Biochemist: The target is the galactitol-specific IIB component of the phosphotransferase system from Enterobacterales.

Target sequence: MQLACDSTRVKRLKTDKEQVNNMKIMAICGSGLGSSFMVEMNIKKVLKKLNIQADVQHSDLSSAIPGEADLFVMAKDIAASASIPENQLVVITNIIDINELETKLIAHFEKHPVS

Starting nanobody, numbered sequentially along the chain: EVQLVESGGGLVQPGRSLTLSCAASGSISNINYMGWYRQAPGKQRELVAAIFDENTHYADSVKGRFTISRDNAKNSIYLQMNSLRPEDTALYYCARLKDPETFSFYWGQGTQVTVSS

In silico complex, binder last:
Amino acid sequence: MQLACDSTRVKRLKTDKEQVNNMKIMAICGSGLGSSFMVEMNIKKVLKKLNIQADVQHSDLSSAIPGEADLFVMAKDIAASASIPENQLVVITNIIDINELETKLIAHFEKHPVS
Amino acid sequence: EVQLVESGGGLVQPGRSLTLSCAASGSISNINYMGWYRQAPGKQRELVAAIFDENTHYADSVKGRFTISRDNAKNSIYLQMNSLRPEDTALYYCARLKDPETFSFYWGQGTQVTVSS
Repeated sequence: MQLACDSTRVKRLKTDKEQVNNMKIMAICGSGLGSSFMVEMNIKKVLKKLNIQADVQHSDLSSAIPGEADLFVMAKDIAASASIPENQLVVITNIIDINELETKLIAHFEKHPVS
Repeated sequence: EVQLVESGGGLVQPGRSLTLSCAASGSISNINYMGWYRQAPGKQRELVAAIFDENTHYADSVKGRFTISRDNAKNSIYLQMNSLRPEDTALYYCARLKDPETFSFYWGQGTQVTVSS
């Protein structure tokens, strides 16, 4: 007897919105002077507009490890010092510009579809 | 030019309460980010509490004891500090985001809070 996940059940849960199987998105911006909190809030606004379910958190650079989240959203000034693969990374320059964030998230999801 | 003026600091005994006020020049109804920071002697300035749009954030060391609030009619933000501890002793600053790309702030001059027997 094989133990296999039912891919039909996972798809149904996402479509029905009765049960949530979320990807994890982590906002990383700096030394904790409040920038990651701002980016986290704006990610949530964009995801709500796009009707995408995700577990959004914020943290500092020390938590930017590939296994800690499915996607990292980082400020430009710290992204160069992180070892995060391109398929897990979105880089923003204006941390409060929600249009920049939306554009870059849409482009990322088009290139790396959310399953 | 943005001006921020803090008030409400003082000397209090442990376990007591204080309310800090920060009066801002001009309307704060469109302000994306304002917050309270503190700096103890010999330490770096640290975030205490912040408001971004309609959301609040607190440092772990103050959660459950401190409350940030905003009154747009008075162009002010407040920090209600309950159950004060000696480790809360610091110069408390009000801040408003100035430039999100350089992550710079307008700062007030600070109000001293001293918690001591």

Structural biologist: All structures and binding effects here are computed predictions that would need experimental testing.

Biochemist: The first trial changes the binder's Glu101 to Ile, in CDR3. What happens?

Structural biologist: Predicted affinity rises, and this becomes the working design. Glutamate touches target Asn94, while isoleucine also reaches Thr93. Binder Pro100 gains a backbone hydrogen bond with target Ile95, although binder Tyr33 loses its bond to target Leu33. A nonpolar side chain may seat the loop better.

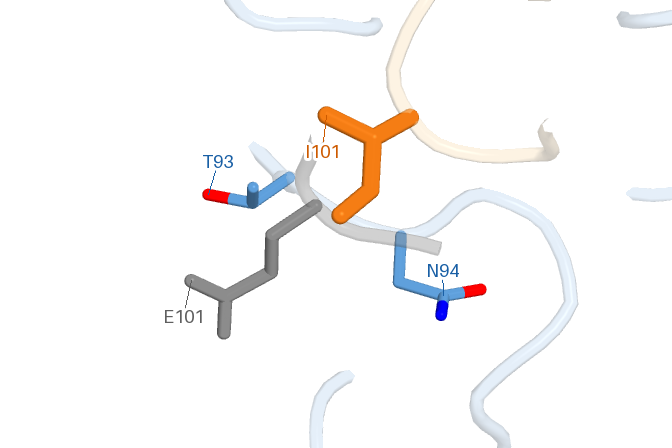
Glu101 to Ile beside target Thr93 and Asn94, with the old side chain gray, the new orange and target residues blue. Each close-up shows one of several predicted models, with close polar atoms joined by dashes; the description keeps to bonds found in a majority of the models.

Biochemist: What about Ile101 to Asn?

Structural biologist: It ranks worse, so isoleucine stays. Small, polar asparagine may fit less well against target Thr93 and Asn94, but there is no reliable model of its contacts.

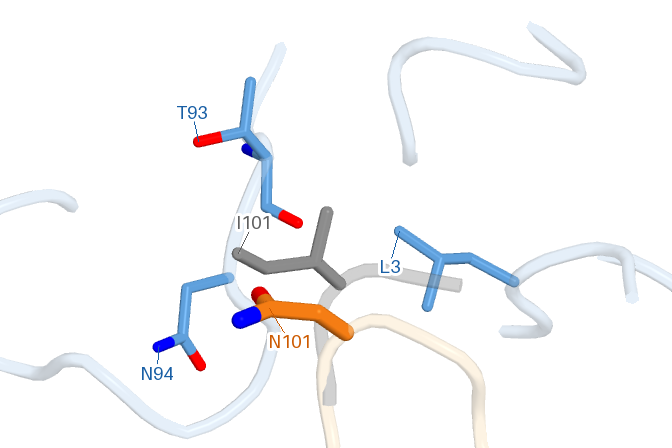
Ile101 to Asn, with target Thr93 and Asn94.

Biochemist: And Asp53 to Ser in CDR2, with Leu97 to Gln in CDR3?

Structural biologist: Predicted affinity falls sharply. The pair removes the charge that pairs with target Lys45 and puts a polar group where leucine meets target Met38 and Ile96. Either could matter, and the new arrangement is uncertain.

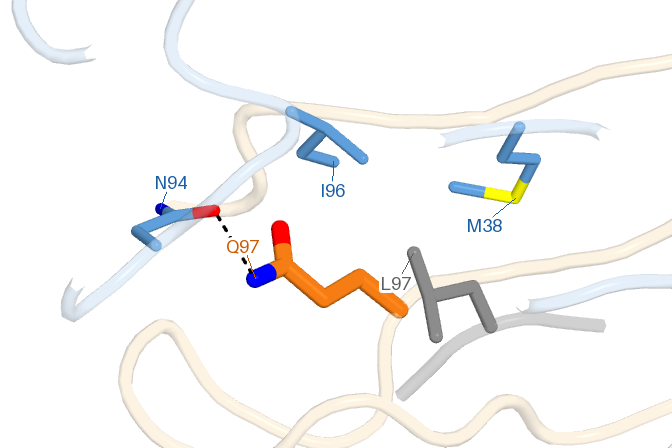
Leu97 to Gln, with target Met38, Asn94 and Ile96.

Biochemist: How does Leu97 to Phe fare alone?

Structural biologist: It is expected to hurt. The ring keeps target Met38 but trades Ile96 for Ile95. Binder Phe52 loses target Asn42 and Ile96, and binder Pro100 loses its backbone bond, suggesting that the extra bulk displaces its neighbours.

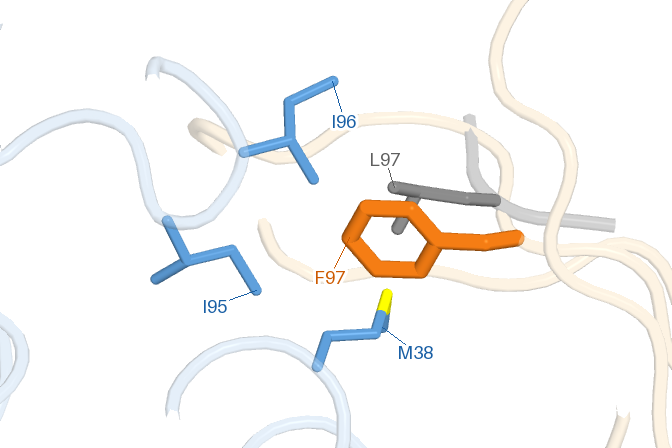
Leu97 to Phe, with target Met38, Ile95 and Ile96.

Biochemist: What about Phe52 to Tyr with Asn55 to Asp, both in CDR2?

Structural biologist: The ranking is about the same, so neither is kept. Both rings lie against target Phe37, Met38, Met41, Asn42 and Ile96, and tyrosine adds a hydrogen bond to Asn42. Binder position 55 touches target Met41 either way. The extra bond brings no evident net gain in this pairing.

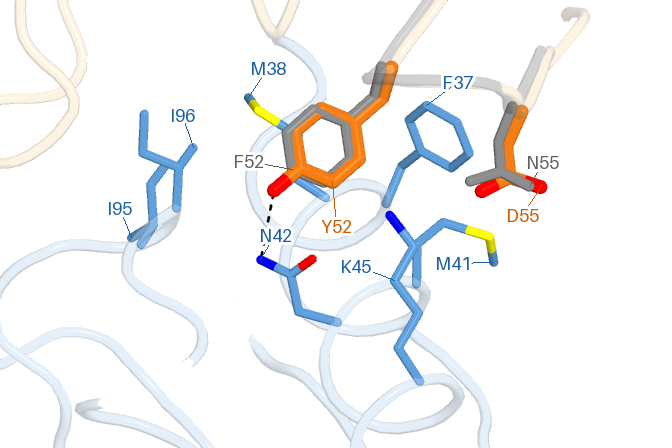
Phe52 to Tyr and Asn55 to Asp, with target Phe37, Met41 and Asn42.

Biochemist: In CDR1, what does Tyr33 to Trp do?

Structural biologist: It gives a poorer predicted binder. Tryptophan still meets target Phe37 and Met38, but binder Phe52 loses target Phe37 and Asn42. The larger ring may crowd this shared surface.

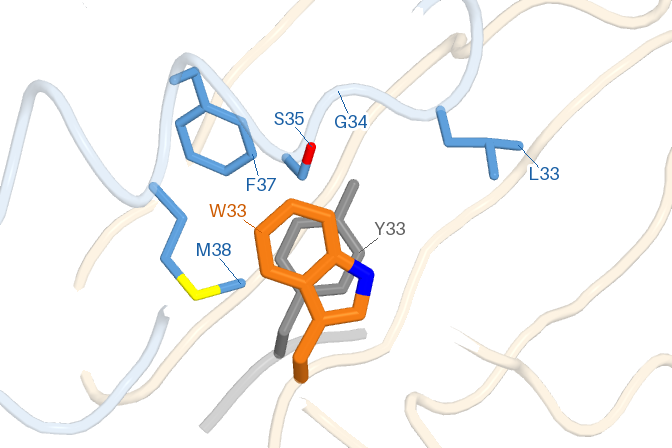
Tyr33 to Trp, with target Leu33, Phe37 and Met38.

Biochemist: And Asn55 to Thr with Leu97 to Tyr?

Structural biologist: That ranks far worse, with no dependable structure. Binder Asn55 ordinarily touches target Met41, and binder Leu97 meets target Met38 and Ile96. A ring at 97 may again be too large, but the changes aren't separated.

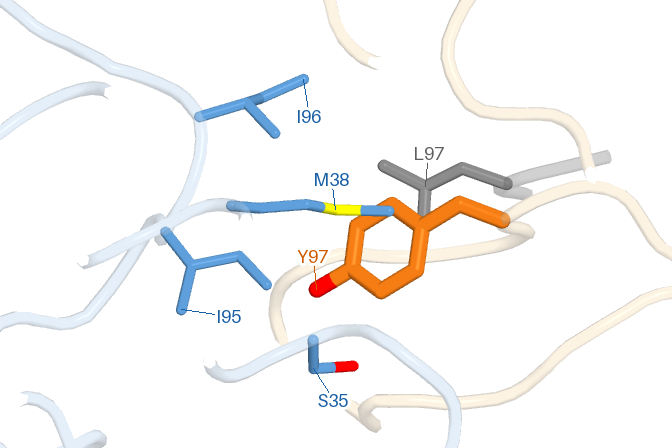
Leu97 to Tyr, with target Met38, Ile95 and Ile96.

Biochemist: How about Tyr33 to Asn with Phe52 to Val?

Structural biologist: Predicted affinity drops steeply. Both original rings cover target Phe37 and Met38. Smaller replacements probably leave that hydrophobic patch underfilled, though their placement is unresolved.

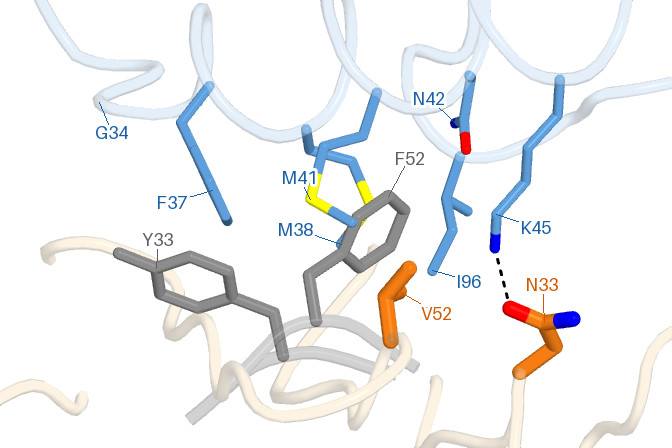
Tyr33 to Asn and Phe52 to Val, with target Phe37, Met38 and Met41.

Biochemist: What comes of Phe52 to Ser with Pro100 to Gly?

Structural biologist: It ranks worse. The binder gives up its broad aromatic contact and the proline resting against target Asn94 and Ile96. Less buried surface and a floppier CDR3 are plausible causes, but the complex can't be modelled confidently.

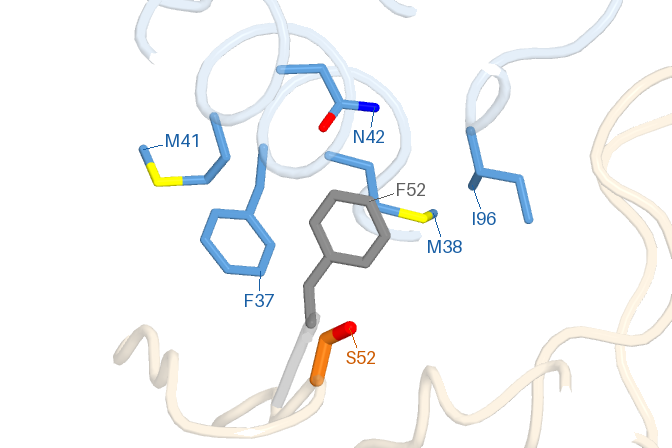
Phe52 to Ser, overlaid on the working design's pose, with target Phe37, Met38 and Met41.

Biochemist: And Leu97 to Val with Pro100 to Ser?

Structural biologist: Together they are expected to hurt. The shorter valine loses target Met38 and only grazes Ile96. Serine keeps target Ile96 and hydrogen-bonds to Asn94, but lacks proline's backbone bond with Ile95. The new bond apparently doesn't cover those losses.

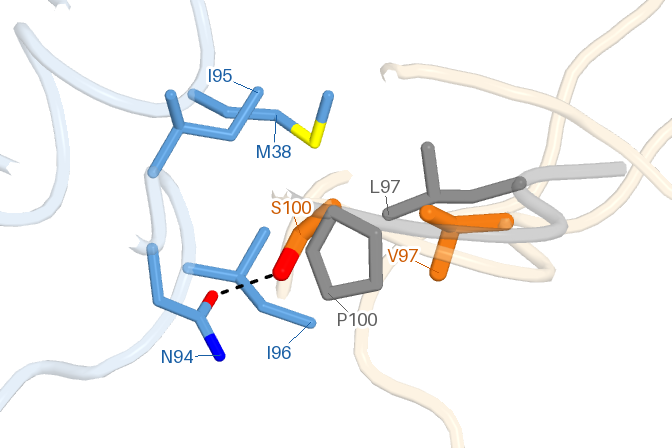
Leu97 to Val and Pro100 to Ser, with target Met38, Asn94, Ile95 and Ile96.

Biochemist: What does Asp53 to Asn do?

Structural biologist: Predicted affinity is essentially unchanged, and aspartate stays. Neutral asparagine loses the salt bridge to target Lys45 and just brushes Asn42, while binder Ala50 loses target Phe37. That bridge seems to contribute little here.

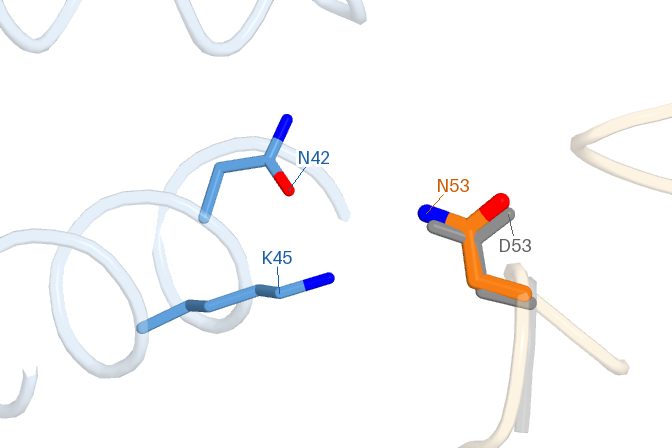
Asp53 to Asn, with target Asn42 and Lys45.

Biochemist: And Phe52 to Trp with Asp53 to Ala?

Structural biologist: This is a poorer predicted binder, with uncertain geometry. Alanine cannot pair with target Lys45, but the previous trial tolerates that loss. Suspicion therefore leans toward tryptophan's bulk on the patch around target Phe37 and Met38.

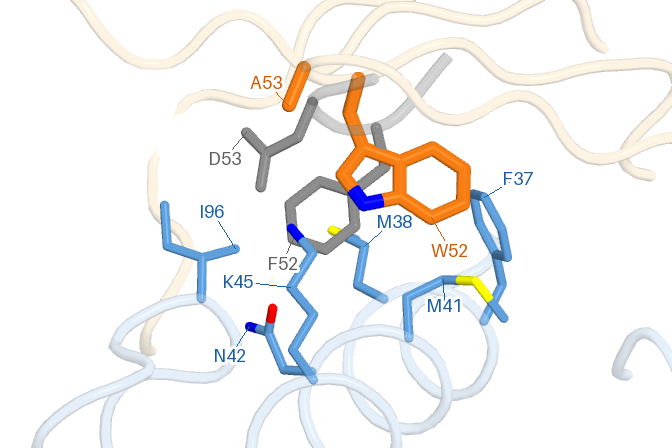
Phe52 to Trp and Asp53 to Ala, overlaid on the working design's pose, with target Phe37, Met38 and Lys45.

Biochemist: How about Phe52 to Tyr with His57 to Leu, also in CDR2?

Structural biologist: It ranks better, and both enter the working design. Tyrosine keeps the ring contacts and hydrogen-bonds to target Asn42. Leucine retains histidine's contact with target Phe37 and adds His58. Binder Tyr33 trades target Phe37 for Gly34, and binder Phe103 leaves target Leu33. Since Tyr52 with Asp55 makes little difference, leucine's hydrophobic fit may matter more, though it isn't tested alone.

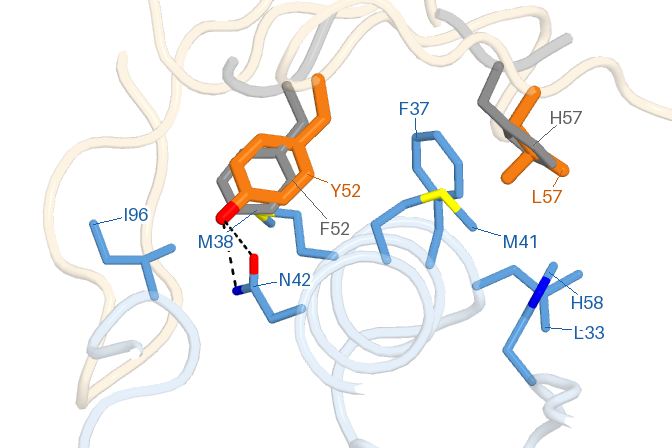
Phe52 to Tyr and His57 to Leu, with target Phe37, Asn42 and His58.

Biochemist: What about Asp53 to Glu with Phe103 to Tyr, in CDR3?

Structural biologist: Predicted affinity rises, and both are carried forward. Glutamate preserves the bridge to target Lys45. Where phenylalanine touches target Ser31 and Ile95, tyrosine sits among Cys29, Ala75, Asp77, Thr93 and Ile95, hydrogen-bonding to the backbones of Lys76 and Thr93. Binder Leu47 also gains target Leu33, and binder Phe105 gains target Met38. The hydroxyl plausibly anchors the ring, although glutamate may contribute.

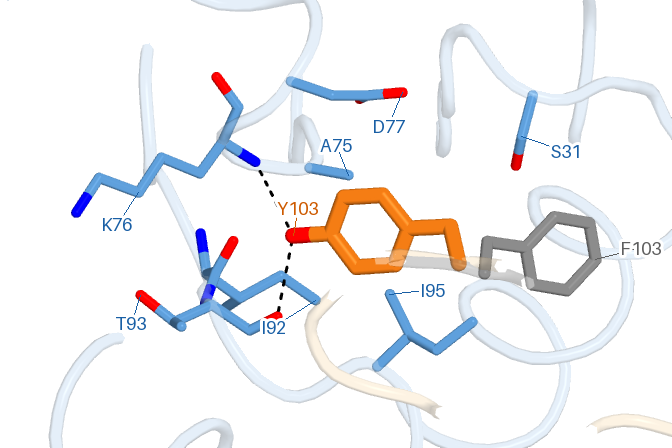
Phe103 to Tyr, with target Ala75, Lys76, Asp77 and Thr93.

Biochemist: And Tyr52 to His with Thr56 to Tyr, in CDR2?

Structural biologist: The pair ranks far worse and cannot be placed reliably. Binder Thr56 hardly reaches target Phe37, whereas binder Tyr52 spans the hydrophobic patch, so the smaller, more polar histidine is the likelier cause.

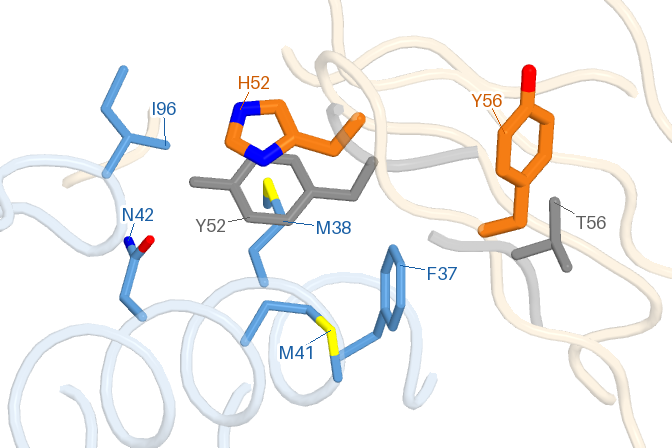
Tyr52 to His and Thr56 to Tyr, with target Phe37, Met38 and Asn42.

Biochemist: How does Ile101 to Asn fare in this working design?

Structural biologist: Predicted affinity falls again. Both side chains touch target Asn94, but binder Tyr103 no longer rests against target Thr93. Isoleucine may help position the surrounding loop.

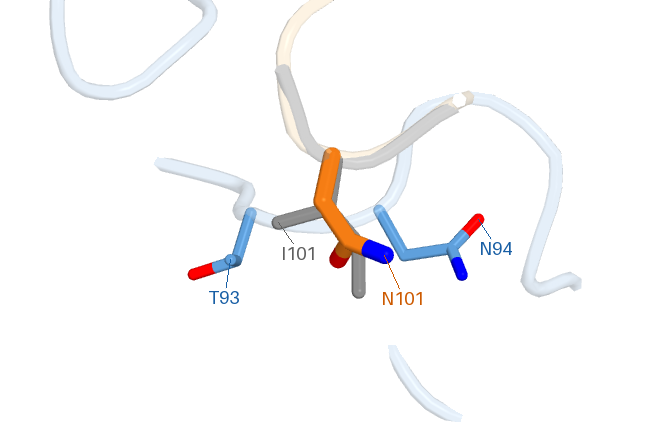
Ile101 to Asn, with target Thr93 and Asn94.

Biochemist: What about Tyr52 to Trp with Leu57 to His?

Structural biologist: That is a much poorer predicted binder. Tryptophan covers the same residues without the bond to target Asn42, and histidine loses target His58. Binder Tyr103 loses target Cys29 and its bond to Lys76. Target Leu33 exchanges its contact with binder Leu47 for hydrogen bonds from binder Tyr33 and Tyr37, which apparently cannot compensate.

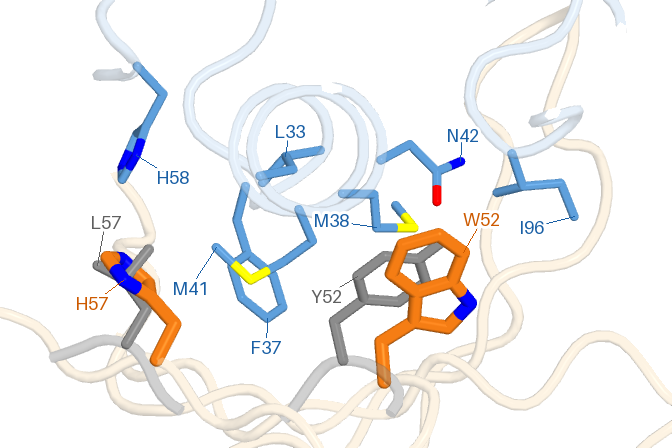
Tyr52 to Trp and Leu57 to His, with target Phe37, Asn42 and His58.

Biochemist: And Thr56 to Tyr alone?

Structural biologist: It ranks about level and isn't kept. Either residue merely skims target Phe37. This supports His52 as the main liability in their earlier pairing.

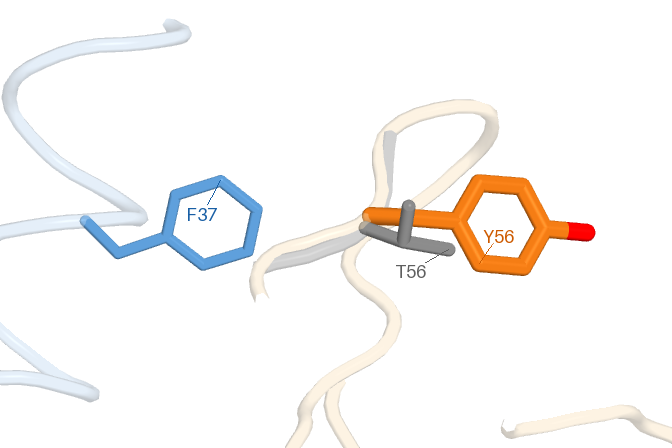
Thr56 to Tyr, with target Phe37.

Biochemist: What happens with Leu57 to His and Tyr103 to Phe?

Structural biologist: They are expected to hurt greatly. Histidine again loses target His58. Without the hydroxyl, the ring at 103 loses its bonds to target Lys76 and Thr93 and shifts to Leu33, Gly34, Ser35 and Met38, keeping Ile95. Binder Phe105 loses target Met38. Binder Tyr33 and Tyr37 regain target Phe37 and Leu33 respectively, seemingly a poor exchange, though neither change can be blamed alone.

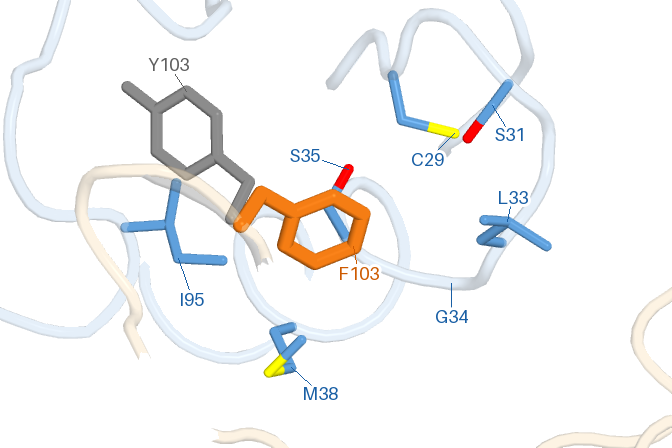
Tyr103 to Phe, with target Cys29, Leu33, Met38 and Ile95.

Biochemist: Which design is best overall?

Structural biologist: The one carrying Phe52 to Tyr, Asp53 to Glu, His57 to Leu, Glu101 to Ile and Phe103 to Tyr. It ranks far better than the start, and its interface is confidently predicted.

Final sequence: EVQLVESGGGLVQPGRSLTLSCAASGSISNINYMGWYRQAPGKQRELVAAIYEENTLYADSVKGRFTISRDNAKNSIYLQMNSLRPEDTALYYCARLKDPITYSFYWGQGTQVTVSS

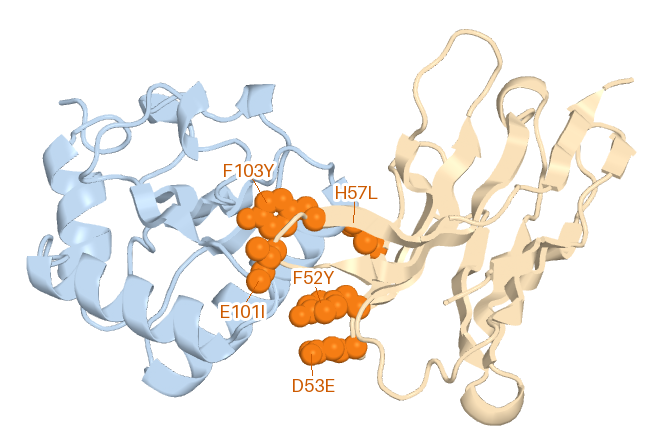
The final complex, with the target pale blue, the binder pale orange and side chains that differ from the start as orange spheres.

Biochemist: So what does this target want from a binder?

Structural biologist: The predictions favor well-fitted hydrophobic cover for the target's helical Phe37, Met38 and Met41, supplied by binder Tyr33, Tyr or Phe at 52, Leu57 and Leu97. Along the target's loops, they favor binder Pro100 with its backbone bond, a nonpolar Ile101, and Tyr103 bonding to the backbones of target Lys76 and Thr93.

An acidic residue at binder position 53 pairs with target Lys45, though the charge appears dispensable, and binder position 56 tolerates tyrosine. The predictions argue against Trp33, a ring at 97, and Glu or Asn at 101 in the binder. From paired changes only, they also disfavor shrinking 33 or 97, making 97 polar, replacing Pro100, and putting tryptophan, histidine or a small residue at 52.